# Designing a minibinder against an Acinetobacter CatB-related O-acetyltransferase

Target, a CatB-related O-acetyltransferase from Acinetobacter: MKRQYIELKKNMSKYHIYFTRNGNSRFLDDDYINFLENVEIEPFCAFLVGNNIWSMGAFSYSWSLLPITTKVGRYCSIAEGVRVLGLRHPHEWLTTSATTYDRNFIIYQKYLEINKMDQNARRLPNNPELKVLDIGHDVWIGARALLKPTITIGNGAVIAANSVVTKDVPPYAIVGGNPAKIIKFRFDEDT

Starting binder, 94 residues: RRRDDDDDRRRRRRRRDADSVELLIRLLEIVVKNPDRYPKNEIRNFKNLIAFLSPSFKKKLQKEYSIKELKEWAKKNPDKIFEEFQRRPRLRIQ

Predicted structure:
Amino acid sequence: MKRQYIELKKNMSKYHIYFTRNGNSRFLDDDYINFLENVEIEPFCAFLVGNNIWSMGAFSYSWSLLPITTKVGRYCSIAEGVRVLGLRHPHEWLTTSATTYDRNFIIYQKYLEINKMDQNARRLPNNPELKVLDIGHDVWIGARALLKPTITIGNGAVIAANSVVTKDVPPYAIVGGNPAKIIKFRFDEDT
Amino acid sequence: RRRDDDDDRRRRRRRRDADSVELLIRLLEIVVKNPDRYPKNEIRNFKNLIAFLSPSFKKKLQKEYSIKELKEWAKKNPDKIFEEFQRRPRLRIQ
Repeated sequence: MKRQYIELKKNMSKYHIYFTRNGNSRFLDDDYINFLENVEIEPFCAFLVGNNIWSMGAFSYSWSLLPITTKVGRYCSIAEGVRVLGLRHPHEWLTTSATTYDRNFIIYQKYLEINKMDQNARRLPNNPELKVLDIGHDVWIGARALLKPTITIGNGAVIAANSVVTKDVPPYAIVGGNPAKIIKFRFDEDT
Repeated sequence: RRRDDDDDRRRRRRRRDADSVELLIRLLEIVVKNPDRYPKNEIRNFKNLIAFLSPSFKKKLQKEYSIKELKEWAKKNPDKIFEEFQRRPRLRIQ
């Protein structure tokens, strides 16, 4: 769902939920903010780019635009340029083109319309209702990391910059690379 | 239908707050086991963040409990910390 900033502004200020590093506004009153119905946001967090808000715990902030379905715990640091991977093209079909399932994209819609072709699309093989990106507490996500949309990132995990994370990350793991692998854990048995 | 959705939301929130208490206690243990590993200002900032979430922890901090005493108190009182985390204000947008 979406609402104009003027409808949210007072409550955001009351709970110390910010949209810039210094607390100044970056929205006009009639700008739209996107969110899930019944989203819950704790005080002292920040959404520093874009016009999405999501479930976020106290003292977490994001320099990245994440999907409104995202859940983030407390004490998280999400650097700039972090993205959630988009819809996968089904490589097992005859073609990887979205012409078979994305009837709303103008290039496919107009091509099909002009040629008087069937505009019905095949269903996507992945059902987006299953899992959401779930980020625990005390997570640090490095700049420009790419995340699969349905993973869980455990408490205390660290995602190195420029990583491609395709699997769940265990608590306290430091991961990096493409695809991301566990480099080490933050705390060993001697810690 | 709405009752089921509200119950699911409450269970997820309780689980996240229980996880947050567990994380708090583990971090306190790490600091106690490694007294020279972390800068004093980092430890102070960590304690202040917890004090925001837990008024009982804040009171112990104001009484100048050592980090070891805070850890022992937290391990003995996990349910109190959990209840305090549950009561922290949250903005819910409908």

All structures here are computed, and each mutation's effect is inferred from those predictions rather than measured.

1. Mutating R to V at position 37 and I to S at position 93 gives a far weaker predicted interaction than the starting design. Binder I93 sits in a short strand that pairs with target N38 and V39, its side chain against target L8, F35 and V39. The variant cannot be placed reliably. A small polar serine probably suits that greasy patch poorly, and the loop residue R37 only grazes the target, though the two mutations are not separated.

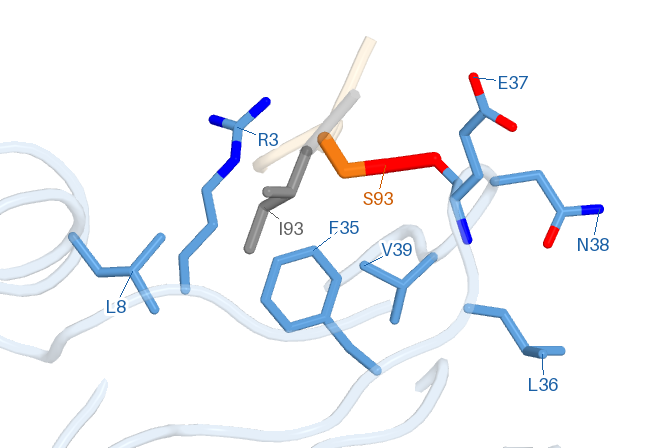
I to S at binder position 93 near target L8, F35 and V39, with the old side chain gray, the new one orange and target residues blue. In every panel, a dashed line is a polar contact in that particular model; some don't hold up in repeat predictions, and the text doesn't count them.

2. Swapping in R to Y at position 90 and L to I at position 91 leaves predicted binding about the same, so the starting design stays. In the loop before the strand, Y90 trades a salt bridge with target E42 for packing on E40 and E42, and removes a positive charge near target R74. I91 keeps the backbone pairing with target I41 but loses M12 and I17. Gains and losses may cancel.

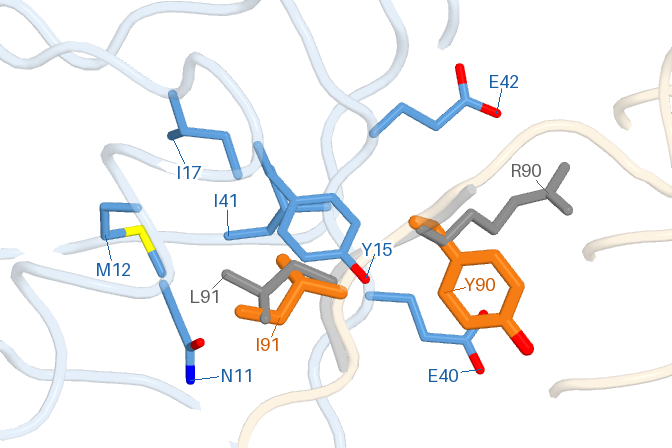
R to Y at position 90 and L to I at position 91, with target N11, M12, Y15, E40 and E42.

3. This step, R to A at position 16 and F to Y at position 52, is a predicted improvement and becomes the best design so far. In the first helix, A16 gives up the salt bridge with target D134 but retains its backbone hydrogen bond to H137. In the second, Y52 stays against target F44 and F59 and also reaches A58. The fuller aromatic contact may help, as may thinning a very arginine-rich stretch near target K71.

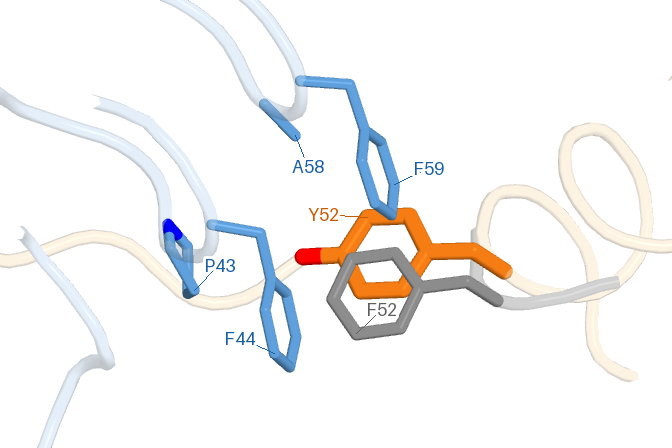
F to Y at position 52, beside target F44, A58 and F59.

4. With A to L at position 16, L to D at position 23 and Y to W at position 52, modelled binding is far weaker than in the best design so far. No dependable pose emerges. D23 puts a charge where leucine lay against target Y172, and tryptophan may be too large for the site by F44 and F59. Either could be responsible, and L16 cannot be cleared.

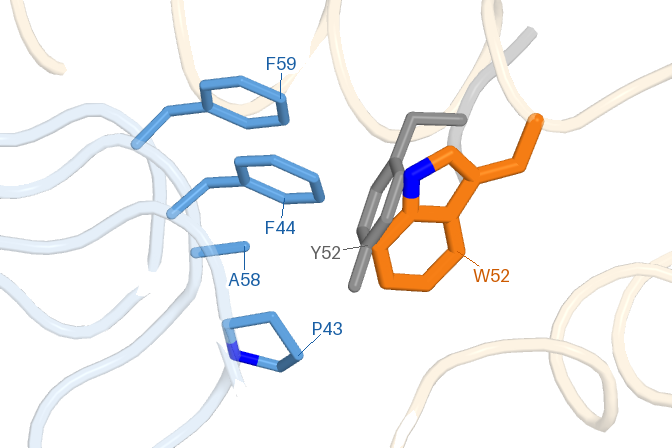
Y to W at position 52, laid onto the earlier design's pose, with target F44, A58 and F59.

5. The variant with R to Y at position 12, R to K at position 26 and L to M at position 49 gains predicted strength and is carried forward. Binder Y12 still lies against target K71, now without opposing its positive charge, which is a plausible source of the gain. K26 stays on target Y172. M49, in the second helix, keeps its packing and backbone hydrogen bond with target Y75 but lets go of F59.

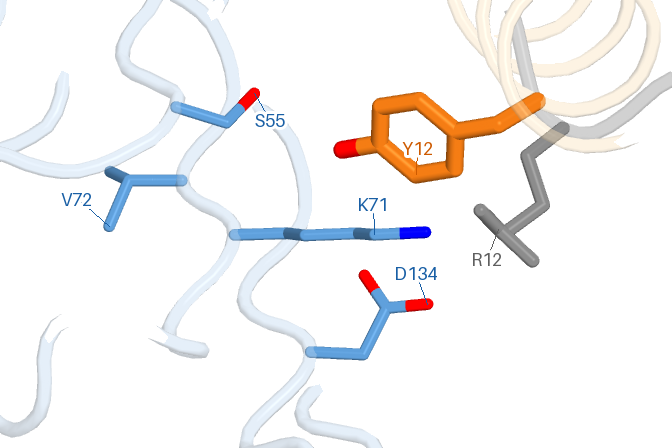
R to Y at position 12, with target K71, V72 and D134.

6. Introducing D to G at position 17, D to A at position 19 and R to V at position 90 is expected to make a much weaker binder. G17 abolishes the salt bridge with target R74 and may loosen the first helix, while position 19 is peripheral either way. V90 loses the salt bridge with target E42. Since step 2 tolerates losing that one, position 17 is the likelier cause.

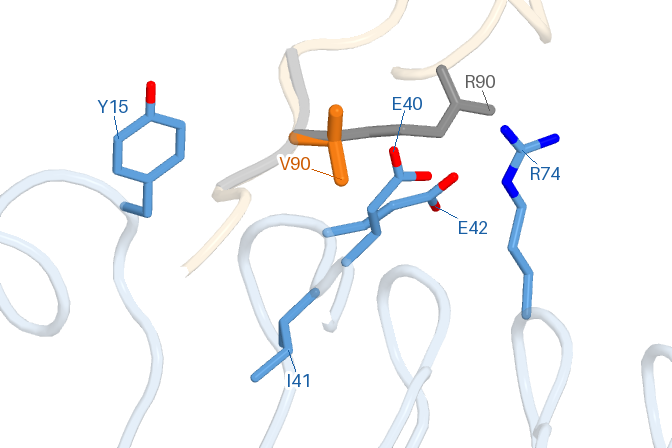
R to V at position 90, near target E40, I41 and E42.

7. Changing K to Y at position 26 and Q to H at position 94 brings a large predicted regression. Y26 extends from target Y172 to F187. At the binder's C-terminus, H94 keeps the hydrogen bond to target N38 and adds a backbone one to R3. These apparent gains do not explain the result.

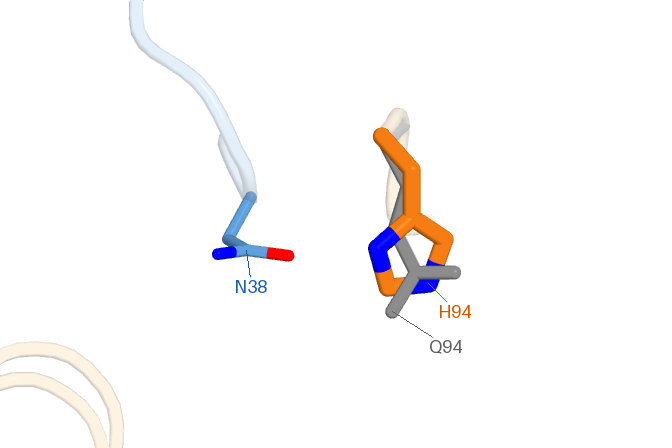
Q to H at position 94, next to target N38.

8. With D to Y at position 6 and L to E at position 53, the computed association is much weaker. Position 6 hardly meets the target before or after. Binder L53, in the second helix, rests on target R74 and Y75, whereas E53 hydrogen-bonds to Y75 and leaves R74 without forming a salt bridge. This site probably prefers a nonpolar side chain, despite the nearby positive charge.

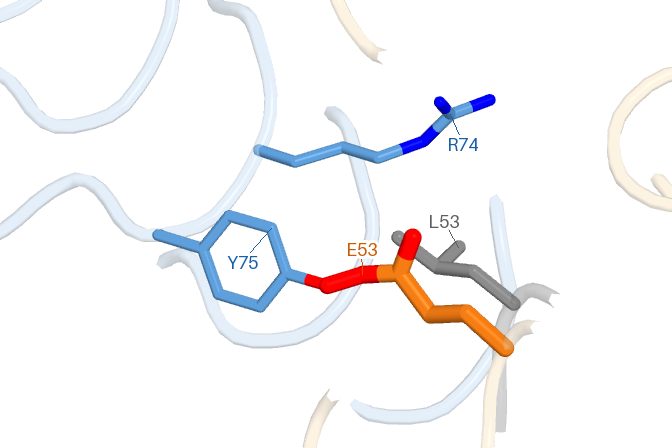
L to E at position 53, with target R74 and Y75.

9. The variant with R to Q at position 9 and S to A at position 20 loses much of its predicted strength. Both lie in the first helix. Binder R9 hydrogen-bonds to the backbone of target E37 and leans on N38, and the shorter glutamine does neither. A20 still touches target H137 but has no hydroxyl to offer R74. Either lost polar contact could matter.

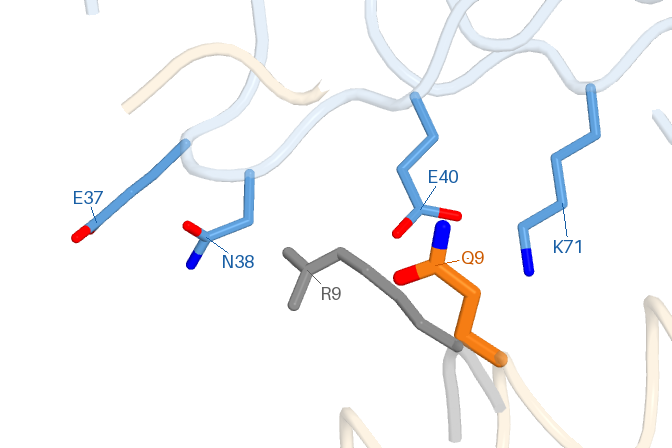
R to Q at position 9, with target E37, N38, E40 and K71.

10. Swapping in D to E at position 17 and I to G at position 93 is predicted to leave a far poorer binder. The model finds no convincing placement. E17 preserves the charge facing target R74, albeit with a longer reach, while G93 removes the side chain from the L8, F35 and V39 patch and makes the strand more flexible. Together with step 1, this points toward I93 as an anchor.

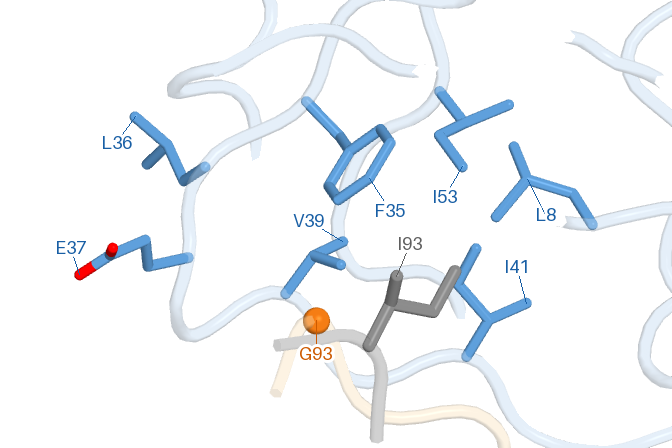
I to G at position 93, with target L8, F35 and V39.

11. This step, K to P at position 33 and L to M at position 53, is a predicted regression. P33 loses contact with target T191 and may distort the end of the first helix. M53 touches target R74 but no longer Y75. As in step 8, the replacement covers less of this pair than leucine does.

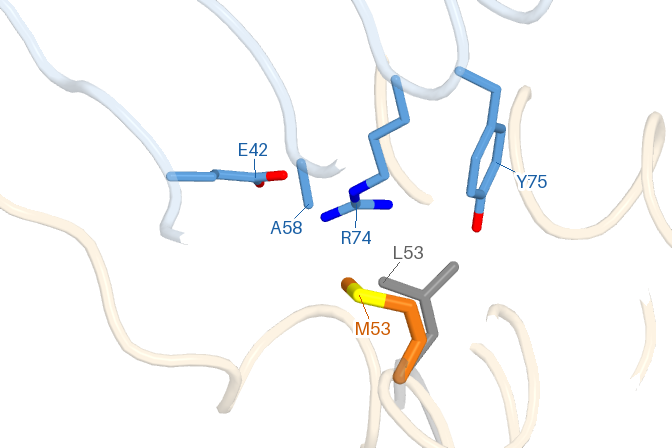
L to M at position 53, near target R74 and Y75.

12. With A to G at position 16, F to Y at position 85 and L to I at position 91, modelled binding is far weaker. G16 retains the backbone hydrogen bond to target H137, and position 85 only brushes R74 with either ring. I91 again loses target M12 and I17, a loss tolerated in step 2 alongside Y90. Glycine's poor helix propensity is a reasonable suspect, especially as binder Y12 also slips off target K71.

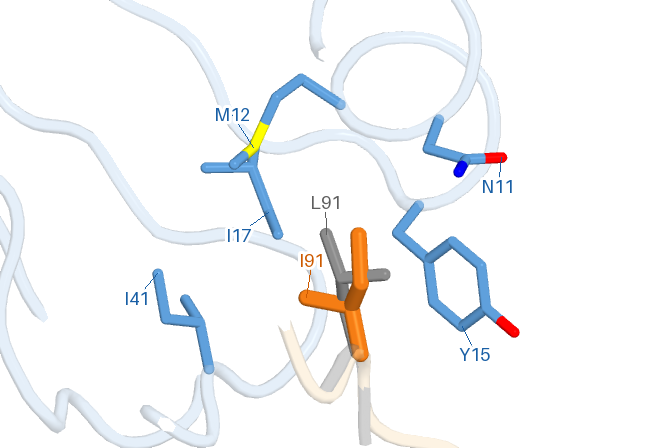
L to I at position 91, among target N11, M12, Y15, I17 and I41.

13. The variant with R to D at position 9, Y to R at position 12 and M to L at position 49 loses predicted strength. Binder D9 forms a salt bridge with target K71, R12 forms one with D134, and L49 holds Y75 as methionine does. The new charge pairs apparently fail to make up for losing R9's hold on target E37 and N38 and reversing two mutations from step 5.

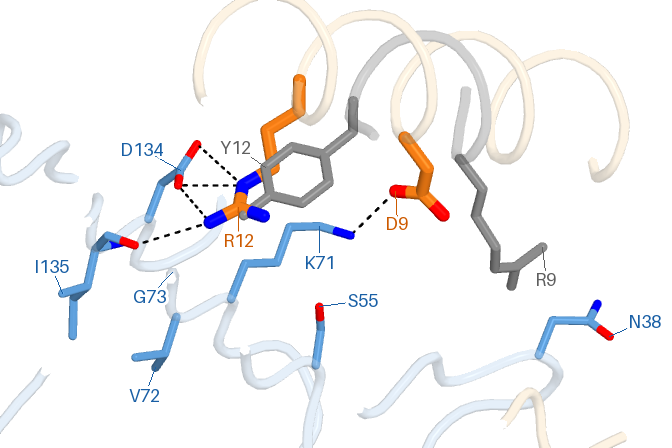
R to D at position 9 and Y to R at position 12, with target N38, K71 and D134.

14. Introducing L to F at position 23, L to I at position 27 and Q to I at position 94 is expected to weaken binding greatly. F23 keeps target Y172 but shifts from H137 and D138 toward F187, which I27 also meets. I94 cannot make glutamine's side-chain hydrogen bond to target N38. Leucine may simply fit position 23 better, although no mutation is isolated.

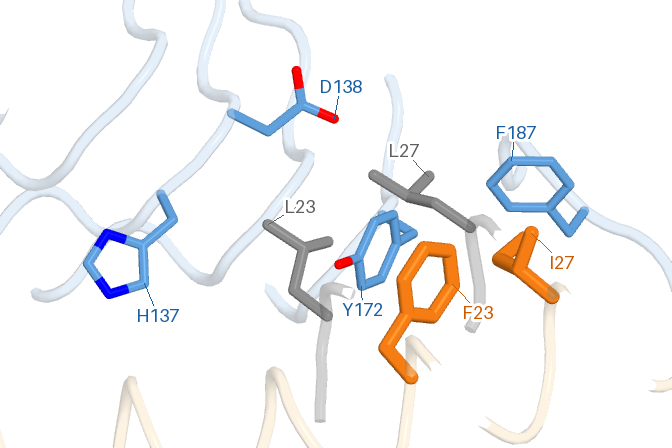
L to F at position 23 and L to I at position 27, with target H137, D138, Y172 and F187.

15. Changing A to K at position 16 and W to F at position 73 is a predicted improvement, and both are kept. K16 adds side-chain packing on target H137 to the existing backbone hydrogen bond, and binder Y52 regains target A58. Position 73, in the fourth helix, makes no lasting target contact, so any effect there is probably indirect. Lysine's fit may help, but length alone is no explanation, since the arginine here was removed in a step that also improved.

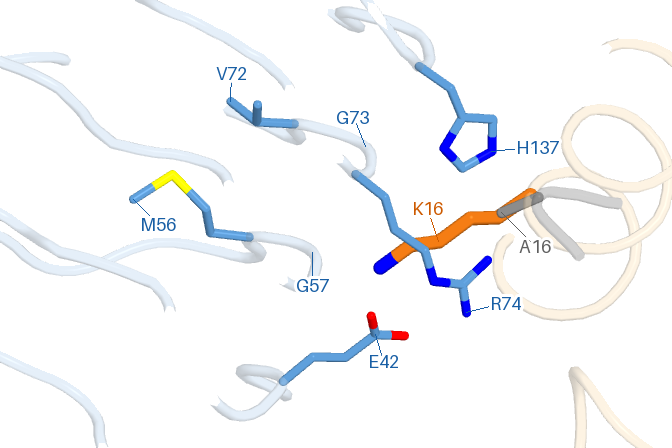
A to K at position 16, with target R74 and H137.

The best design overall combines steps 3, 5 and 15. It carries Y12, K16, K26, M49, Y52 and F73, has a confidently modelled interface, and is predicted to bind far better than the start.

Final binder: RRRDDDDDRRRYRRRKDADSVELLIKLLEIVVKNPDRYPKNEIRNFKNMIAYLSPSFKKKLQKEYSIKELKEFAKKNPDKIFEEFQRRPRLRIQ

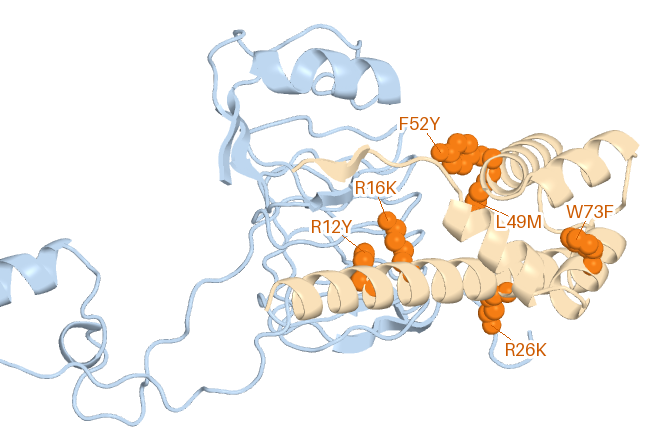
The final complex, with the target pale blue, the binder pale orange and side chains that differ from the start as orange spheres.

The predictions favor a binder whose C-terminal strand pairs with target N38, V39 and I41, with hydrophobic side chains at binder positions 91 and 93. Along the first helix they favor R9 by target N38, an uncharged aromatic at 12 against K71, K16 on H137, D17 and S20 toward R74, and L23 between H137 and Y172. From the second helix they favor Y52 against target F44, A58 and F59, with M49 on Y75 and L53 spanning R74 and Y75.

They disfavor small residues at 93, glycine or proline in the first helix, acidic residues at 23 or 53, and larger rings at 23, 26 or 52. Because every step changes several residues, these preferences remain inferences, and extra contacts or salt bridges alone do not ensure stronger predicted binding.